How does a small protein hold on to a pair of helices where aromatic rings lie among charged side chains? It has to cover the rings without stranding the charges. That is the problem posed by our target, prefoldin subunit 1 from Naegleria.

The target: MSTTATTAKAPIKTLTEDEELYVESESKLFELYKHRSNNITQAQLLEREKRMATLTFAELERLPEDTPTYKAIGRMYITKSKGSLKEDIGRNIEYCEAELKKLQETRTSILKRIEAEEENFRNIFQKIQQQKAGQQK

The starting binder, a 71-residue helical miniprotein: SDDDDDDIEDEIQELYSIYLEAAREGDEEKIAEIIEAALELAKKIRDSPPLDGLMDVLIRASRAFRKLRAS

Computed backbone of the complex, before any changes:
């Protein structure tokens, strides 16, 4: 049996308990939507990088074996063998795939949390809607 | 995107236009209707890319609803 600590509520016109729950639910929903948006943006960036790396790998496959190849580092170039470049690009593709899997797993979790919080928010919102503005004695 | 996505984006933009008018007029009842409509649309498109615009409308309308009831 838990002991309930009574926190004195201000007697001034402050939020009711239902209004406090509403603000909490709104804030949680906002943060979940933001989390979803960031996840989608990050996934789109990784998908684009993976596609570009895949195309670069295909272009390297077409070059003659002794074609001089270089890697850009910022504004500089260094010589790098075709095989070494392909290995670097392959590792980058694998990294993108692993991160995309993580982002998808996270997105599934975010969407479940959003679904639950939308239902919670709707319930609180509808309860407040049925309460008239101003207190009745 | 698909034709369905374009229709959904149009619906979100319409909700936003109605929100702007309702917020300017302080029309609590219409803002509440916008919140209901946004929640229903969110259920239909939860996994779809256009959700960000809808979420912006919902959160703005919810905050406006709170302010109007507090006044």
């Amino acid at each position: 049996m838990s002991t309930t600590a009574t926190t004195a509520k201000a007697p001034i016109k402050t939020l009711t308990e239902d209004e406090e729950l509403y603000v909490e639910s709104e804030s949680k929903l906002f943060e979940l939507y933001k989390h979803r948006s960031n996840n989608i943006t990050q996934a789109q960036l990784l998908e684009r990088e993976k596609r570009m790396a895949t195309l670069t790998f295909a272009e390297l496959e077409r070059l003659p074996e002794d074609t001089p190849t270089y890697k850009a580092i910022g504004r500089m170039y260094i010589t790098k063998s075709k095989g070494s470049l392909k290995e670097d690009i392959g590792r980058n593709i694998e990294y993108c795939e692993a991160e995309l899997k993580k982002l998808q797993e996270t997105r599934t979790s975010i969407l479940k949390r959003i679904e639950a919080e939308e239902e919670n928010f709707r319930n609180i919102f509808q309860k407040i809607q049925q309460q008239k503005a101003g207190q009745q004695k | 995107s698909d034709d369905d996505d374009d229709d959904i984006e149009d619906e979100i933009q319409e909700l936003y236009s109605i929100y702007l008018e309702a917020a300017r007029e302080g029309d609590e009842e219409k803002i509440a209707e916008i919140i209901e409509a946004a929640l229903e649309l969110a259920k239909k498109i939860r996994d779809s890319p256009p959700l960000d615009g809808l979420m912006d409308v919902l959160i703005r309308a919810s905050r406006a609803f709170r302010k109007l009831r507090a006044s």

Every structure and outcome here reflects a computer model's picture of the interface, and none is a laboratory measurement. Each round edits the working design, our best so far, and is compared with it.

## Round 1

In the p.Leu39Ala/p.Ala42His variant, the predicted interaction is greatly weakened. Leu39, on the binder's second helix, lies against target Phe121 and Arg122, while Ala42 grazes target Glu118. Neither replacement keeps a steady contact, and the binder docks differently. Alanine may be too short to fill leucine's place.

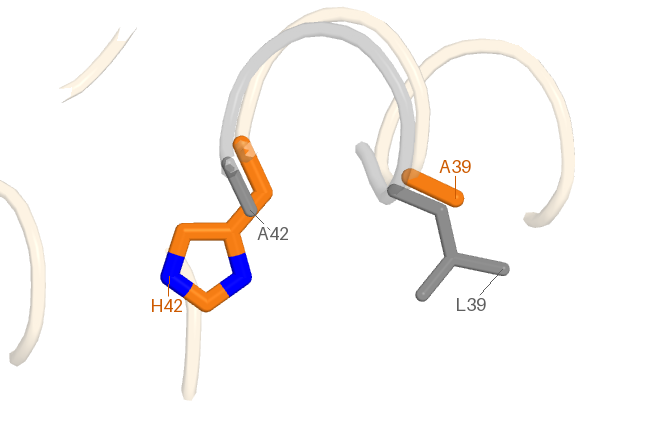
The p.Leu39Ala/p.Ala42His edits, old binder overlaid on the new pose, with old side chains gray and new ones orange; target residues, blue elsewhere, are too distant to draw. The close-ups each come from a single predicted structure, whose polar contacts are dashed; the discussion ignores those that don't recur across predictions.

## Round 2

Grafting p.Glu40Asp/p.Arg66Gly onto the working design loosens its predicted grip. Asp40 keeps the salt bridge to target Arg122. On the binder's third helix, though, glycine gives up Arg66's packing against target Tyr22 and Val23 and its bridge to Glu26, which is the likelier cost.

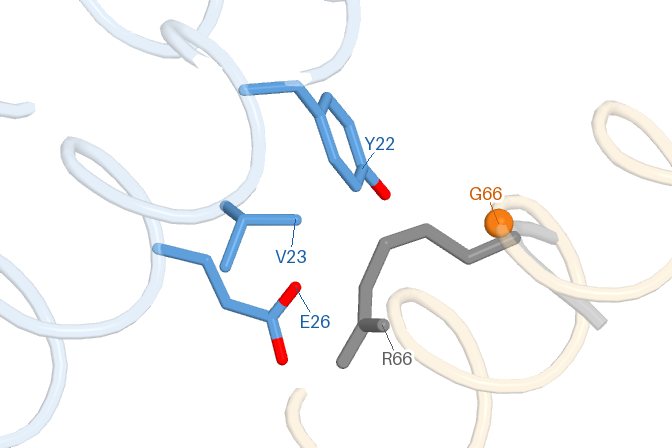
The p.Arg66Gly edit with target Tyr22, Val23 and Glu26.

## Round 3

For p.Leu39Ile/p.Ser48Asp, we'd expect much weaker binding. Isoleucine meets target Glu118 and Phe121 but leaves Arg122. In the binder's loop, position 48 loses its backbone hydrogen bond to target Arg36. Either edit could be responsible.

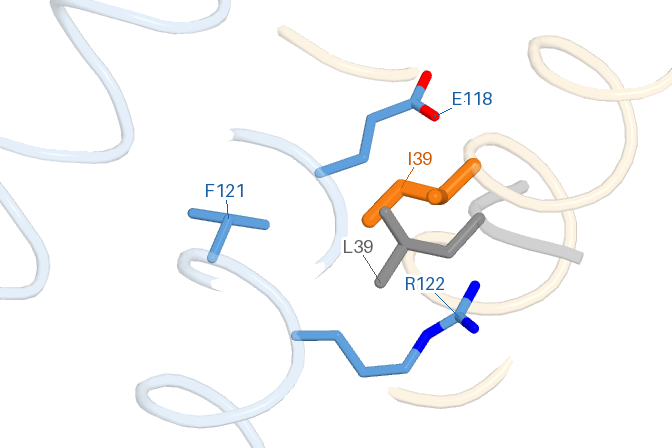
The p.Leu39Ile edit with target Glu118, Phe121 and Arg122.

## Round 4

In the modelled complex, p.Asp47Glu/p.Arg69Leu reduces affinity. Binder position 47 only brushes the target with either acid. Near the binder's end, Leu69 lies against target Ile128 and Lys132 but cannot make arginine's hydrogen bond to the Ile128 backbone, a possible contributor.

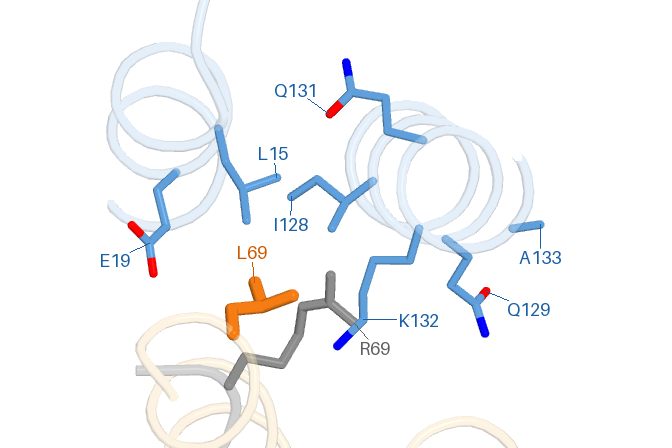
The p.Arg69Leu edit with target residues including Glu19, Ile128 and Lys132.

## Round 5

The bottom line on p.Arg63Glu/p.Arg66Tyr is far poorer predicted binding. Both binder arginines form salt bridges with target Glu26, and the variant finds no reliable placement. Removing both positive charges and setting an acid beside Glu26 plausibly turns attraction into repulsion.

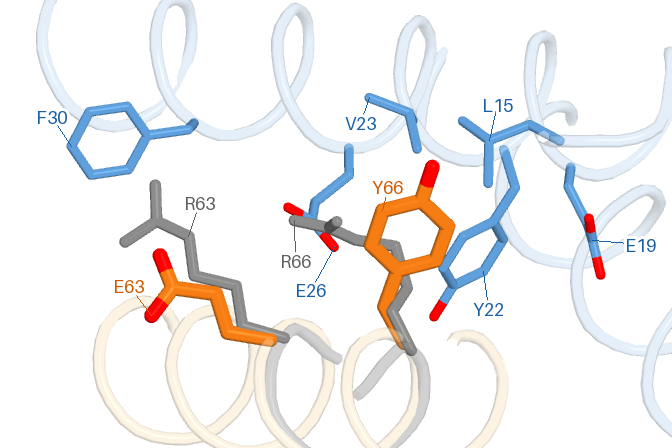
The p.Arg63Glu/p.Arg66Tyr edits overlaid on the earlier pose, near target Tyr22, Val23 and Glu26.

## Round 6

Our model estimates that p.Ala32Gln/p.Arg63Tyr diminishes binding. Gln32 keeps alanine's contact with target Phe125 and adds a hydrogen bond to Gln129. Tyr63 rests on target Glu26 and Phe30 but forfeits the salt bridge, for which the new contacts may not compensate.

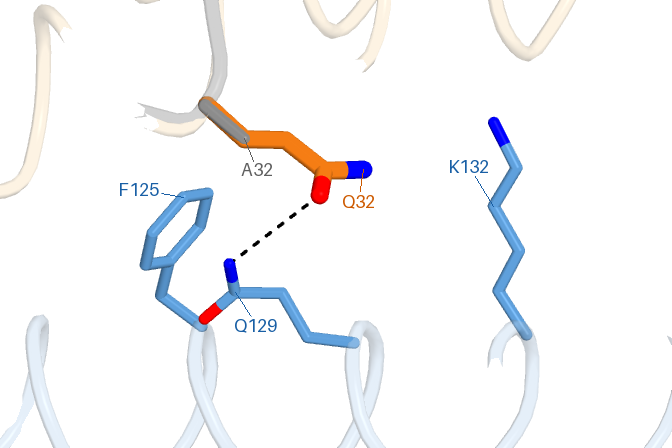
The p.Ala32Gln edit with target Phe125, Gln129 and Lys132.

## Round 7

In the p.Ala37Thr/p.Pro49Asp variant, the predicted interaction is strengthened. Pro49, at the start of the third helix, only skims target Arg36, and neither new residue touches the target steadily, so their contacts don't explain the gain. The pose shifts: binder Ile35 reaches target Phe121 and binder Ala42 reaches Tyr33, while binder Arg46 loses its bridge to Glu118. We carry both edits forward.

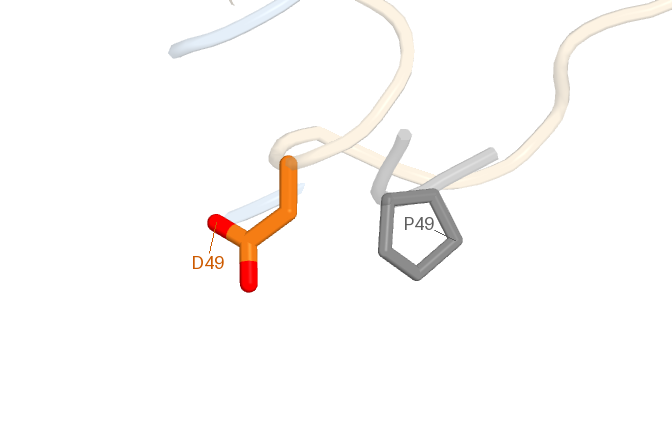
The p.Pro49Asp edit, old binder overlaid on the new pose, with no target residue near enough to draw.

## Round 8

Adding p.Asp52Gly/p.Phe65Tyr leaves the predicted grip about the same. Glycine drops Asp52's hydrogen bond to target Ser37. Phe65 nestles among target Tyr22, Phe125, Ile128 and Gln129, whereas tyrosine keeps only Phe125. The binder shifts, and new packing, such as its Leu58 on target Tyr33, may compensate. We keep the working design.

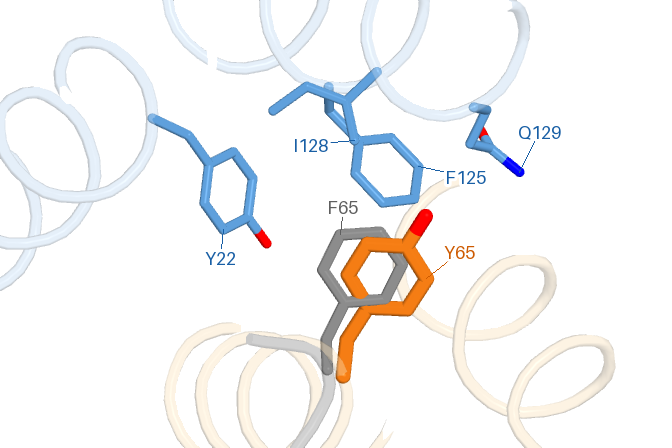
The p.Phe65Tyr edit with target Tyr22, Phe125, Ile128 and Gln129.

## Round 9

With p.Ile35Tyr/p.Phe65Met, we'd expect far weaker binding. Binder Ile35 and Phe65 both press on target Phe125, and the variant has no dependable pose. Tyrosine may crowd position 35, or methionine may poorly replace the ring at 65.

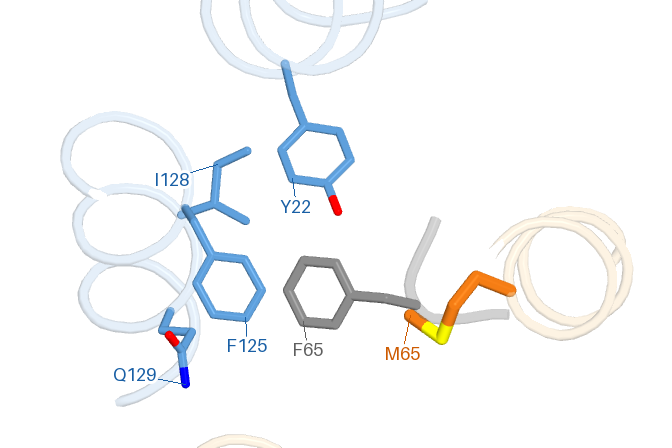
The p.Phe65Met edit overlaid on the earlier pose, with target Tyr22, Phe125, Ile128 and Gln129.

## Round 10

In the modelled complex, p.Leu39Met/p.Arg66Tyr is roughly affinity-neutral. Met39 still covers target Glu118 and Phe121, though not Arg122. Tyr66 retains the packing on target Tyr22 and Val23 without the Glu26 bridge. Bulk may therefore suffice at 66, pointing suspicion in round 5 toward Glu63 or the combined charge loss. Neither edit is kept.

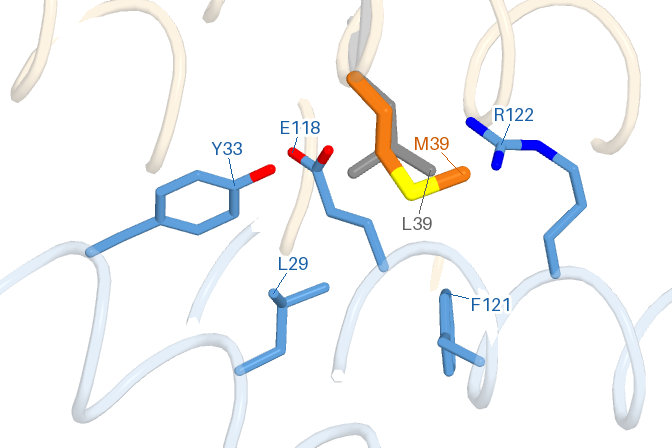
The p.Leu39Met edit with target residues including Glu118, Phe121 and Arg122.

## Round 11

For p.Glu40Val/p.Ser48Tyr, the bottom line is much poorer predicted binding. Binder Glu40 pairs with target Arg122, and binder Ser48 now sits against target Ile40, hydrogen-bonding to Thr41. The variant cannot be placed with confidence. Valine removes a charge, and tyrosine may overfill the loop site.

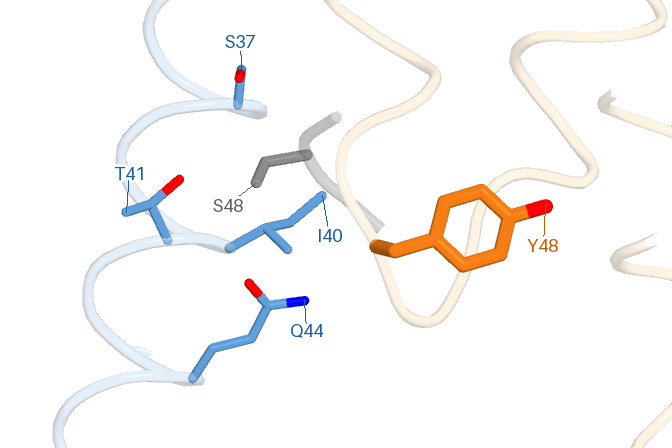
The p.Ser48Tyr edit overlaid on the earlier pose, with target Ser37, Ile40, Thr41 and Gln44.

## Round 12

The model estimates that p.Leu51Asn/p.Ile59Val sharply diminishes binding. On the third helix, Leu51 lies against target Tyr33, Arg36 and Ser37, and Ile59 against Phe30. No convincing pose remains, perhaps because both edits strip away nonpolar surface facing these rings.

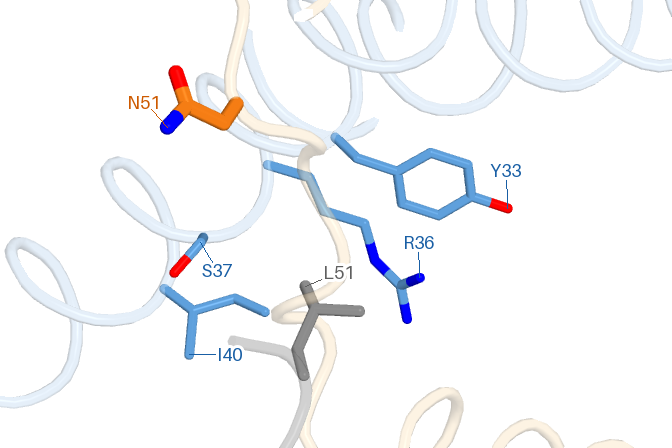
The p.Leu51Asn edit overlaid on the earlier pose, with target Tyr33, Arg36, Ser37 and Ile40.

## Round 13

In the p.Ile45Gln/p.Asp47Tyr variant, the predicted interaction is much weakened. Binder Ile45 hydrogen-bonds through its backbone to target Arg36, while Asp47 just brushes target Ile40 and Gln44. The new pose is uncertain, and such light contacts explain little; the loop's shape may be disturbed.

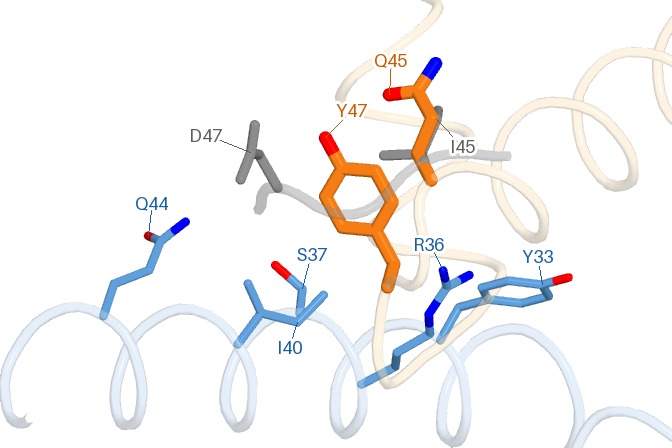
The p.Ile45Gln/p.Asp47Tyr edits overlaid on the earlier pose, near target Arg36, Ile40 and Gln44.

## Round 14

Grafting on p.Ile59Met/p.Phe65Trp leaves the predicted grip essentially unchanged. Met59 still meets target Phe30, and Trp65 keeps all of phenylalanine's partners. Both sites seem to accommodate these substitutes, but the working design stays.

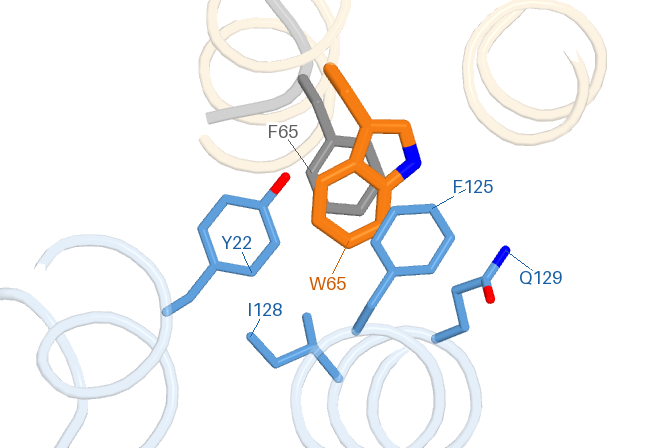
The p.Phe65Trp edit with target Tyr22, Phe125, Ile128 and Gln129.

## Round 15

For p.Met55His/p.Phe65Trp, we'd expect stronger binding. Met55 touches target Phe30 and Tyr33, histidine only Tyr33, and Trp65 again fills the aromatic cluster. The pose shifts, and binder Asp47 gains salt bridges to target Arg36 and Arg107. Since tryptophan brought no gain alongside Met59, histidine or the combination may matter, but neither edit is tested alone. Both go forward.

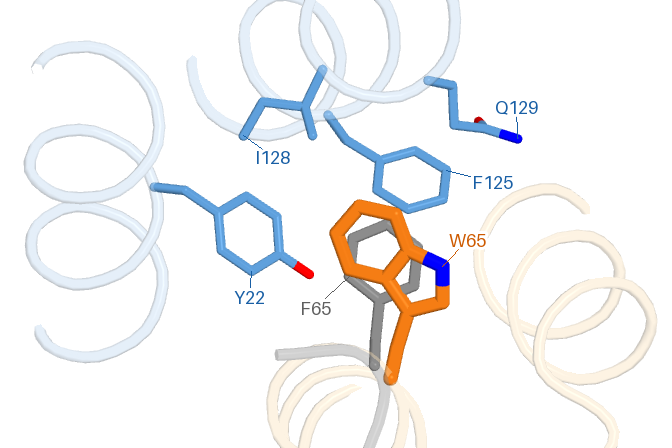
The p.Phe65Trp edit among target Tyr22, Phe125, Ile128 and Gln129.

## Round 16

In the modelled complex, p.Glu40Asp/p.Arg69Leu has little effect on affinity. Asp40 preserves the bridge to target Arg122, and Leu69 trades arginine's bridge to target Glu19 for packing on Lys132. Arginine seems dispensable here, so the loss in round 4 may reflect Glu47 or the earlier pose. We adopt neither edit.

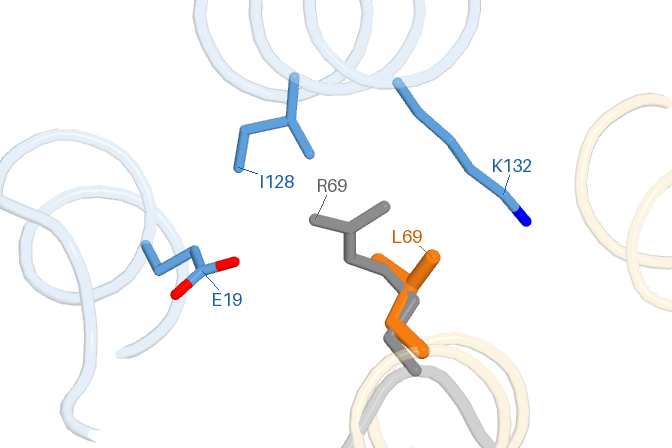
The p.Arg69Leu edit with target Glu19, Ile128 and Lys132.

## Round 17

The bottom line on p.Tyr16Ala/p.Ile59Leu is far poorer predicted binding. Tyr16, on the binder's first helix, has no steady target contact, while Ile59 covers target Phe30 and Tyr33. No reliable pose emerges. Losing tyrosine might destabilize the binder's fold, or leucine's branching might fit badly.

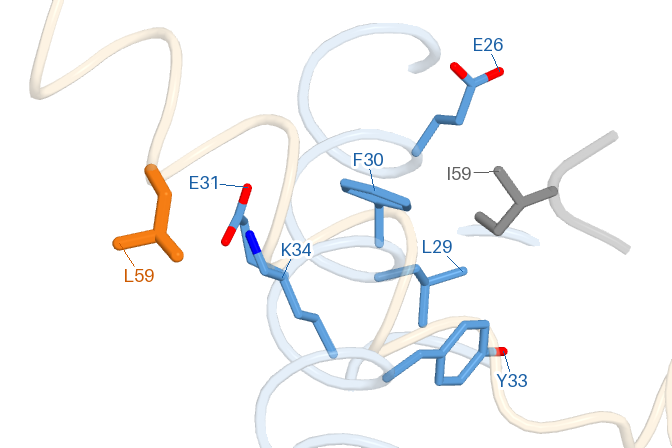
The p.Ile59Leu edit overlaid on the earlier pose, with target residues including Phe30 and Tyr33.

## What the target wants

The best design comes from round 15. It carries p.Ala37Thr/p.Pro49Asp/p.Met55His/p.Phe65Trp and is predicted to bind far better than the start, with a confidently modelled interface.

Its sequence: SDDDDDDIEDEIQELYSIYLEAAREGDEEKIAEIIETALELAKKIRDSDPLDGLHDVLIRASRAWRKLRAS

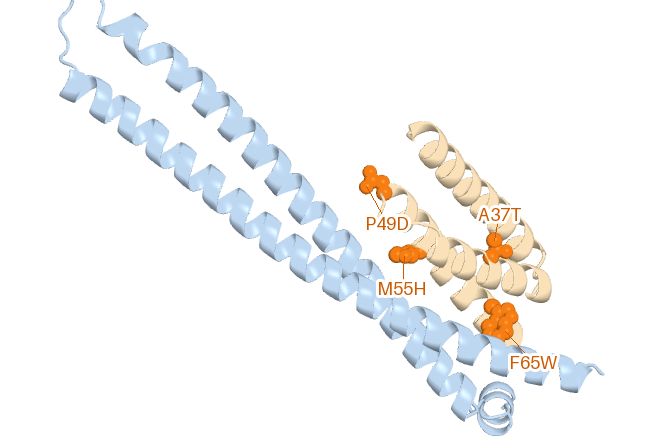
The final complex, target pale blue and binder pale orange, with side chains that differ from the start as orange spheres.

The predictions favor covering the target's rings. On one target helix, binder Ile35 and Leu39 meet Phe125 and Phe121; on the other, binder His55, Leu58 and Ile59 meet Tyr33 and Phe30. Binder position 65 spans the helices and suits an aromatic side chain. Methionine seems tolerable at 39 and 59, and position 66 appears to need bulk more than charge.

Around that packing, the predictions favor complementary charges: binder Arg63 facing target Glu26, binder acids at 36 and 40 facing target Arg122, and binder Asp47 and Asp52 facing target Arg36, with Asp47 also reaching Arg107. Thr37 and Asp49 are worth retaining, though any benefit seems indirect.

Because edits come in pairs, the cautions are inferences. The predictions argue against shrinking binder Leu39 or Arg66, making Leu51 polar, putting an acid opposite target Glu26, or placing bulky rings in the binder's loop.